The target was the DNA repair protein RadC, from Pseudomonadota: MSQPSFPSIESALLVRDAQGRYLPATTDQILEAARLAVDQKMVRGTAFTSPAVVKEYLTAKLAGFDVEVFAVLFLDSRHRLIEYVEMFQGSLNQASVYPREVVKAALQRHAAAVIVAHNHPSGSPEPSEADKALTTHLKKALALLDVRTLDHIIVAGQETVSFAERGLL

The starting design was a 78-residue minibinder: DDDERFDRRYVDRFEDLLDEIRERYPSEFSRRDYRYFYRAARRARSRRELRAVQLEFFLRFGDVVWLFVIFEDALRRR

Computed backbone of the complex, before any changes:
């Protein structure tokens, strides 16, 4: 229990070990539990059309990474979640997204739409010019194959930016 | 929810893509392959069947699709 921004005294969680003892949860155990909890909150049939729902889910899923991670929410025609996939990882200055693999993955899953996301572990949530160019190319390629790009969400800690809300999509 | 509503316009749009790729990249996308995918798309009877055709196309010719997307973007930037 050593998160600088985490109130250690009021927020301590315990985990039960194989011997039945209760020990303080590590930061990683808390983060993993949060990832599982947001998946469990997703009821079959819940549409990812509310910006708040999308941002809450992605903030939890992308929390705690110390490198840039590019992820995709593959959605059906009613915008319900088919699958969340963390597709690429890399350094901030060398992050590599292969749009071909995103299109392939969407077709394999019969996705009608996607929401794409990535985190900025050491930066602000502000989109870079590279982020904008990637989003434009990916949106165009997906559209050629009848897959809509609903948004691109950047996560930086507790802050998020939506390309759609900024008029960048 | 195993099938989306199937609109034959999905087939038309994919055929338009095949036409564009054939016209612009004939050495990368042969007439034989064009006819194969054109006929496969026309035979599709559901959104799922069309997506299977599209996936096969993209696995074989995805690089050509990227040339199309990137080339169009570069022209607009001028």
């Amino acid at each position: 229990m050593s998160q600088p921004s985490f109130p250690s005294i009021e927020s301590a969680l315990l985990v039960r070990d194989a011997q039945g003892r209760y020990l303080p949860a590590t930061t990683d155990q808390i983060l993993e539990a949060a990832r599982l909890a947001v998946d469990q909150k997703m009821v079959r049939g819940t549409a990812f059309t509310s910006p708040a729902v999308v941002k809450e889910y992605l903030t939890a899923k992308l929390a705690g990474f110390d490198v840039e991670v590019f992820a995709v929410l593959f959605l059906d025609s009613r915008h319900r979640l088919i699958e969340y996939v963390e597709m690429f990882q890399g350094s901030l200055n060398q992050a590599s997204v292969y749009p071909r693999e995103v299109v392939k993955a969407a077709l394999q899953r019969h996705a009608a739409a996607v929401i794409v996301a990535h985190n900025h572990p050491s930066g602000s949530p502000e989109p870079s010019e590279a982020d904008k160019a990637l989003t434009t190319h990916l949106k165009k390629a997906l559209a050629l194959l009848d897959v809509r790009t609903l948004d691109h969400i950047i996560v930086a800690g507790q802050e998020t930016v939506s390309f759609a809300e900024r008029g960048l999509l | 929810d195993d099938d989306e509503r199937f609109d034959r316009r999905y087939v038309d749009r994919f055929e338009d893509l095949l036409d564009e790729i054939r016209e612009r990249y004939p050495s990368e996308f042969s007439r034989r392959d064009y006819r194969y995918f054109y006929r496969a798309a026309r035979r599709a009877r559901s959104r799922r069947e069309l997506r299977a055709v599209q996936l096969e196309f993209f696995l074989r010719f995805g690089d050509v699709v990227w040339l199309f997307v990137i080339f169009e973007d570069a022209l607009r930037r001028r």

The site on RadC centered on a hydrophobic patch of helical residues, including Pro99, Val103, Leu107, Ala141, Leu144 and Leu145. Around it lay the polar side chains of Arg100, Lys104, His110, His137, Lys140 and Asp146. The binder covered the patch mainly with its third helix, while its first helix met the stretch from Leu144 to Asp146.

All structures, and every judgment of whether binding rose, fell or held, were computed rather than measured. Each round made one replacement in the best design so far, called the reference.

## Round 1: Leu17→Ile

Against the reference, Leu17→Ile was predicted to bind more weakly. Both side chains rested on RadC's Leu144 from the first helix, but the binder's nearby Phe14 lost its contact with the target's Leu145. Isoleucine branches closer to the backbone, which may have disturbed the neighboring packing.

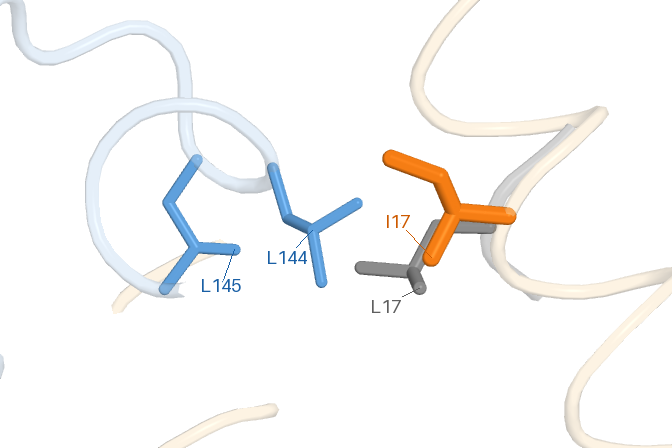
Leu17→Ile beside RadC's Leu144 and Leu145, with the old side chain in gray, the new one in orange and target residues in blue. These views use one predicted model apiece and draw its polar contacts as dashes; the discussion ignores those that don't recur across predictions.

## Round 2: Ala52→Asp

All told, the Ala52→Asp variant was expected to bind more strongly. Alanine, in the third helix, had no lasting contact with RadC, whereas aspartate formed a hydrogen bond to its His110. That gain apparently outweighed the loss of a hydrogen bond from the binder's Arg51 to the backbone of the target's Ala111. This variant became the reference.

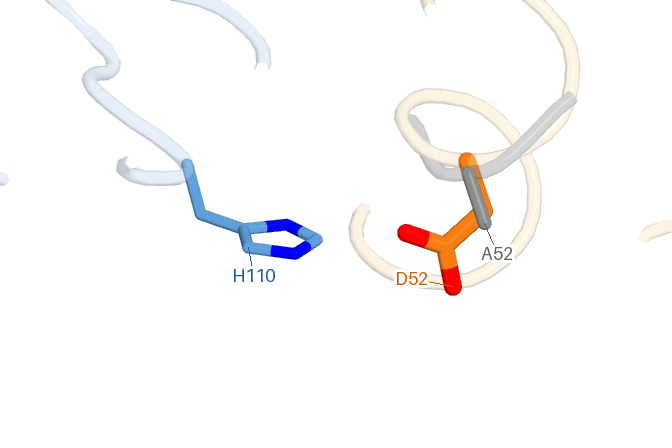
Ala52→Asp with RadC's His110.

## Round 3: Leu55→Tyr

Modelled binding deteriorated after Leu55→Tyr. The third-helix leucine lay against RadC's Leu107 and Gln108, and tyrosine kept both contacts while also reaching Lys104. The larger, more polar ring may have fitted less well, although the contacts alone did not explain the decline.

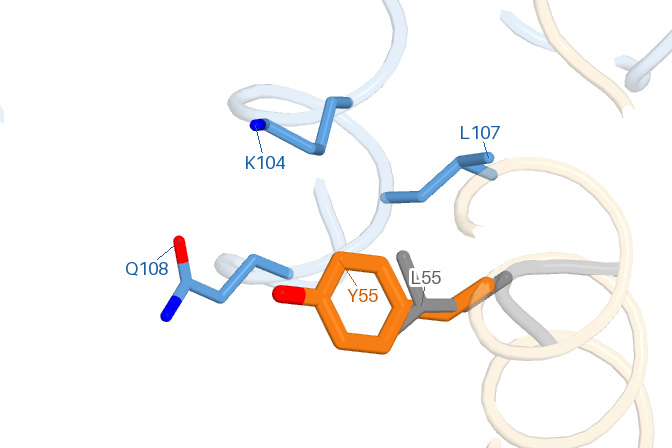
Leu55→Tyr with RadC's Lys104, Leu107 and Gln108.

## Round 4: Asp3→Glu

Introduced into the binder, Asp3→Glu conserved the predicted affinity. Aspartate, in the loop at the start of the chain, formed a salt bridge with RadC's Arg78, while the longer glutamate found no stable partner. The bridge therefore seemed to contribute little. As with every tie, the reference stayed as it was.

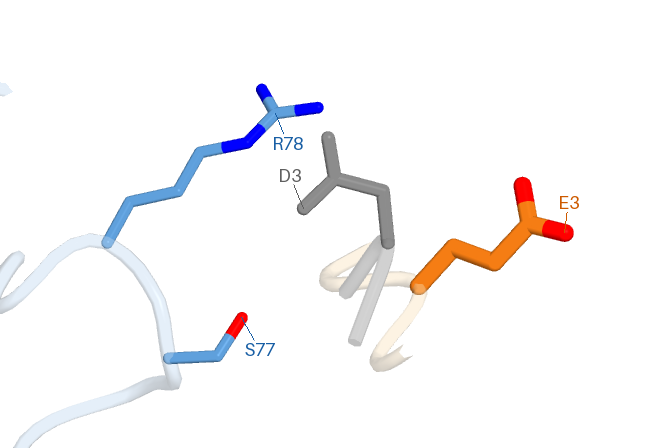
Asp3→Glu with RadC's Ser77 and Arg78.

## Round 5: Asp73→Thr

Computed affinity following Asp73→Thr turned out about the same. Late in the third helix, aspartate had a hydrogen bond to RadC's His137 and a salt bridge with its Lys140, and threonine kept neither. Such pairings compete with water, which may be why their loss cost so little.

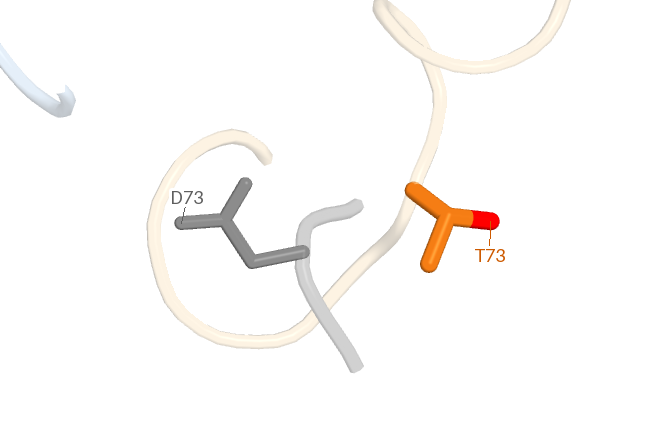
Asp73→Thr, with the old binder laid onto the new pose and no target residue near enough to draw.

## Round 6: Asp73→Leu

Compared with the reference, Asp73→Leu came out weaker in the prediction. Leucine traded the same polar bonds for packing against RadC's Thr136 and His137. Since threonine had shed those bonds harmlessly, the likelier problem was a bulkier, oily side chain pressed against a polar rim.

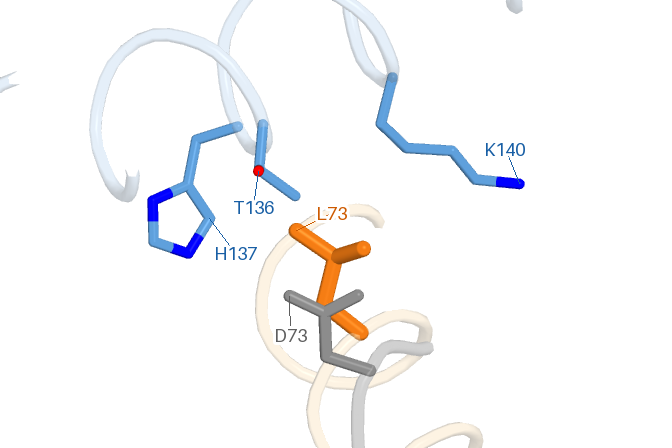
Asp73→Leu with RadC's Thr136, His137 and Lys140.

## Round 7: Tyr10→His

Overall, the Tyr10→His variant was predicted to bind no differently. Tyrosine in the first helix leaned on RadC's Asp146, which the smaller histidine only grazed. A ring lying against this charged side chain apparently added little.

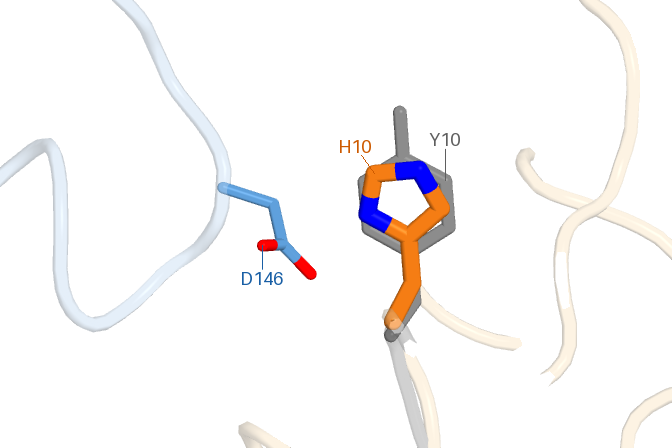
Tyr10→His with RadC's Asp146.

## Round 8: Phe14→Ser

After Phe14→Ser, computed binding worsened. The first-helix phenylalanine had covered RadC's Leu145, but serine merely brushed Asp146. The binder's Arg47 gained a hydrogen bond to the backbone of that same aspartate, which seemingly could not make up for the lost hydrophobic packing.

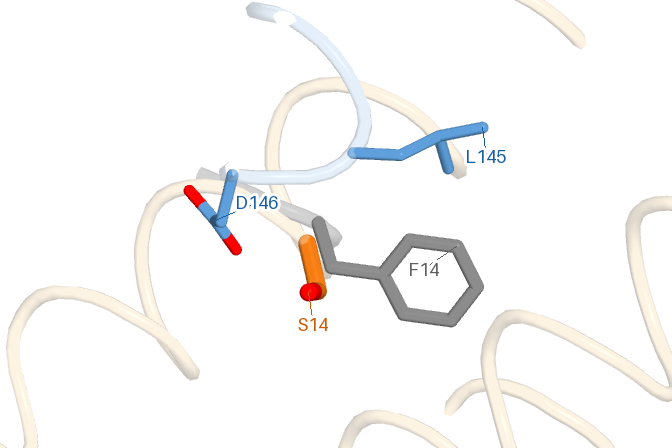
Phe14→Ser with RadC's Leu145 and Asp146.

## Round 9: Phe58→Leu

Putting Phe58→Leu into the binder preserved its modelled affinity. From the third helix, phenylalanine spanned RadC's Arg100, Val103, Lys104, Leu107 and Leu145, while leucine retained only Val103. A smaller hydrophobic side chain at the heart of the patch appeared to be enough.

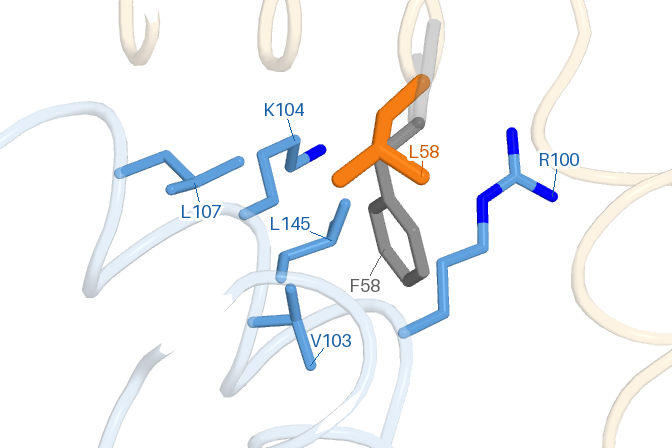
Phe58→Leu with RadC's Arg100, Val103, Lys104, Leu107 and Leu145.

## Round 10: Phe58→Asp

Predicted affinity following Phe58→Asp was far lower. Phenylalanine had sat in the middle of the site, and with aspartate there the binder could no longer be placed reliably on RadC. Given that leucine was tolerated, the probable cause was the cost of burying a charge against the target's Val103 and its hydrophobic neighbors.

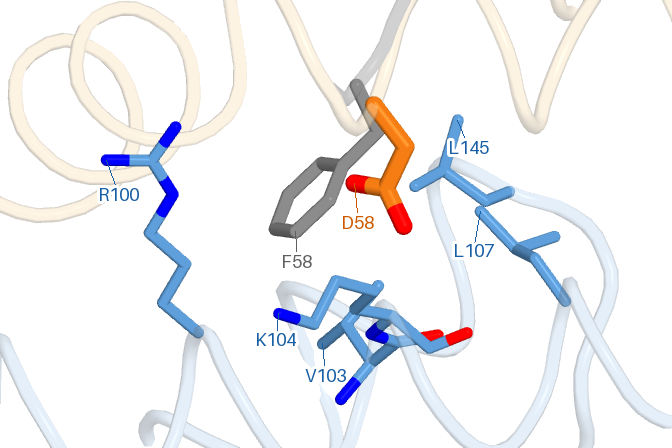
Phe58→Asp, with the variant laid onto the earlier pose beside RadC's Arg100, Val103, Lys104, Leu107 and Leu145.

## Round 11: Trp66→Phe

Relative to the reference, Trp66→Phe was computed to bind more strongly. The third-helix tryptophan touched RadC's Pro99, His137 and Ala141. Phenylalanine kept Pro99 and Ala141, left His137, and picked up Arg100 and Val103. The smaller, wholly nonpolar ring probably settled better into the hydrophobic patch. This variant, which also carried Asp52, became the reference.

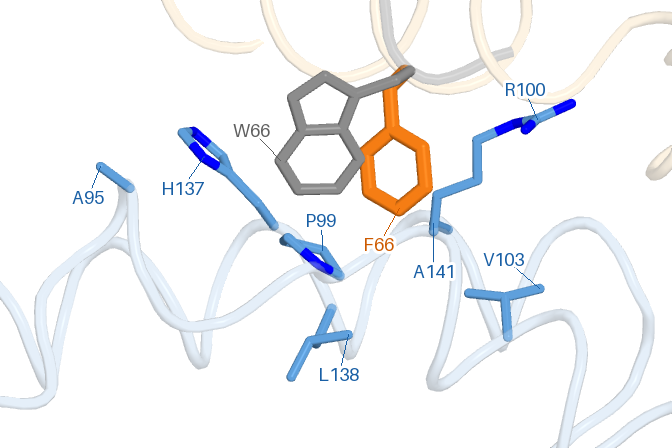
Trp66→Phe among RadC residues including Pro99, Arg100, Val103, His137 and Ala141.

## Round 12: Leu59→Met

On balance, the Leu59→Met variant was expected to bind about as well. Either third-helix residue lay against RadC's Lys104 and made a backbone hydrogen bond to its Arg100. Methionine is similarly sized and hydrophobic, so it plausibly did the same job along the lysine's carbon chain.

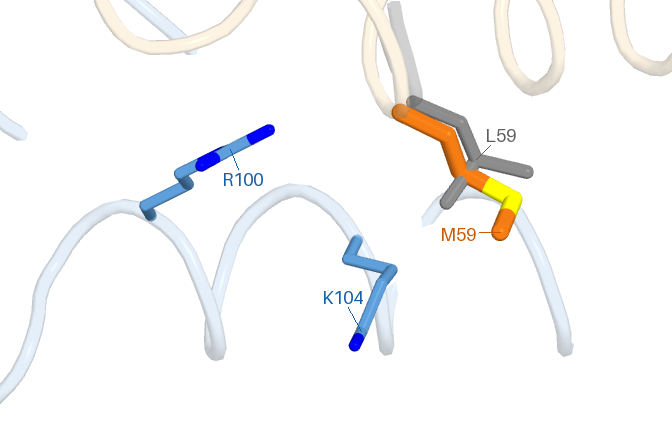
Leu59→Met with RadC's Arg100 and Lys104.

## Round 13: Glu4→Pro

Modelled binding remained comparable after Glu4→Pro. Glutamate in the binder's opening loop had touched RadC's Ser77, while proline made no lasting contact. Elsewhere, the binder's Asp52 lost its hydrogen bond to the target's His110, and the binder's Arg51 regained its bond to the target's Ala111 backbone. These shifts may have offset one another.

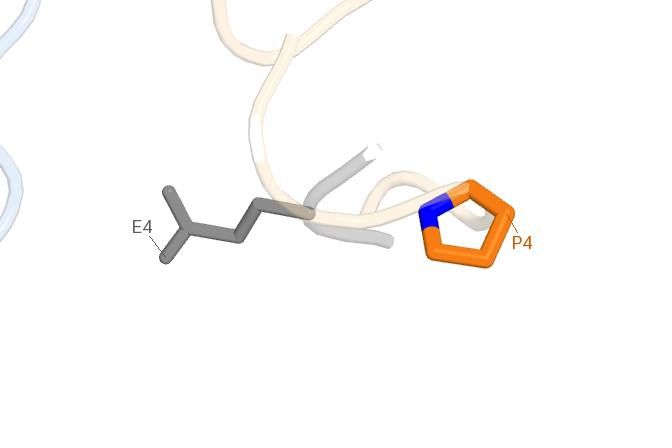
Glu4→Pro, with the old binder laid onto the new pose and no target residue close enough to show.

## Round 14: Tyr10→His

Introduced again, now alongside Phe66, Tyr10→His left the predicted affinity intact. As before, tyrosine's packing against RadC's Asp146 dwindled to a glancing touch, supporting the idea that this first-helix contact was dispensable.

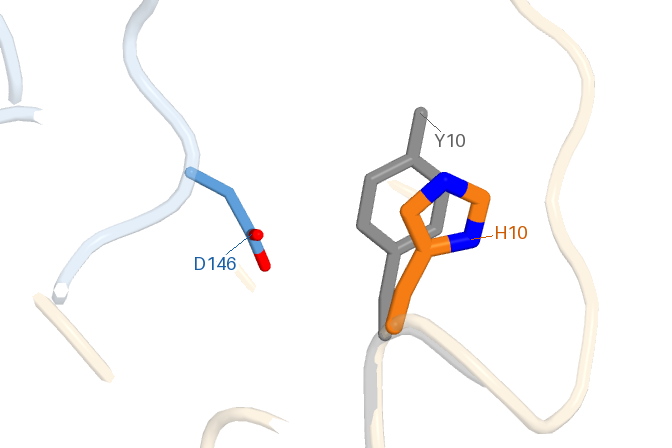
Tyr10→His beside RadC's Asp146.

## Round 15: Leu75→Val

Computed affinity following Leu75→Val was essentially unchanged. Near the end of the third helix, neither side chain engaged RadC consistently, so shortening it presumably had little bearing on the interface.

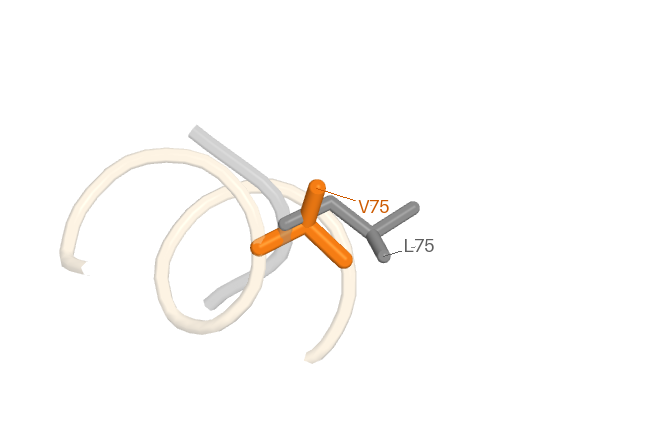
Leu75→Val, with no target residue near enough to draw.

## Round 16: Tyr10→Pro

Set against the reference, Tyr10→Pro was predicted to be equivalent. Proline scarcely reached RadC's Asp146, where tyrosine had rested, and the binder's Asp2 and Glu4 let go of the target's Ser77. The binder's Arg51 moved its hydrogen bonding from the backbone of RadC's His110 to those of Ala111 and Leu145, and also met Leu107. Proline often strains a helix, but these new contacts may have compensated.

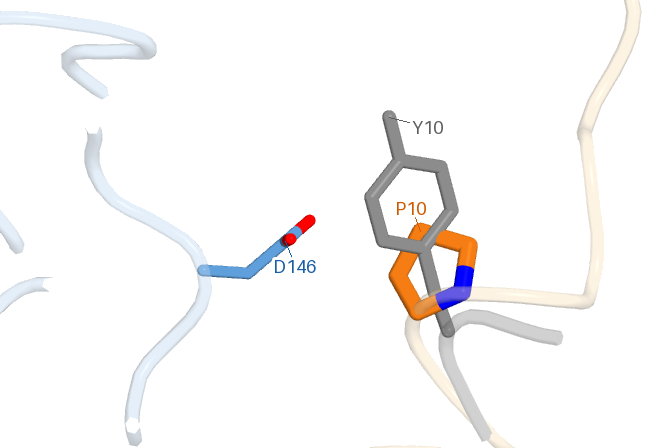
Tyr10→Pro with RadC's Asp146.

## The resulting design

The best design carried Ala52→Asp and Trp66→Phe, and was predicted to bind far better than the start, with a confidently modelled interface: DDDERFDRRYVDRFEDLLDEIRERYPSEFSRRDYRYFYRAARRARSRRELRDVQLEFFLRFGDVVFLFVIFEDALRRR

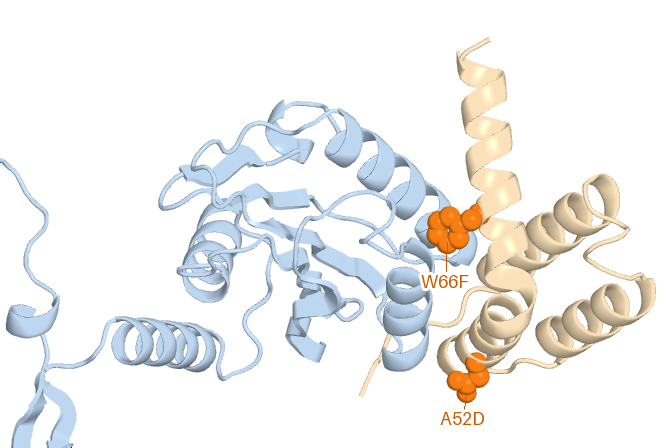
The final complex, with RadC in pale blue, the binder in pale orange, and the side chains from Ala52→Asp and Trp66→Phe as orange spheres.

The predictions favored a binder that covered RadC's hydrophobic patch with well-fitted nonpolar side chains. In the third helix, that meant phenylalanine or leucine at 58, phenylalanine over tryptophan at 66, and leucine over tyrosine at 55. In the first helix, it meant keeping Phe14 and Leu17 against the target's Leu145 and Leu144.

At the rim, the predictions favored aspartate at binder position 52, facing RadC's His110, and a small polar residue, aspartate or threonine, at 73. Binder positions 3, 4, 10, 59 and 75 tolerated the replacements tried. The changes to avoid were leucine at 73, serine at 14, isoleucine at 17, tyrosine at 55 and, above all, a negative charge at 58.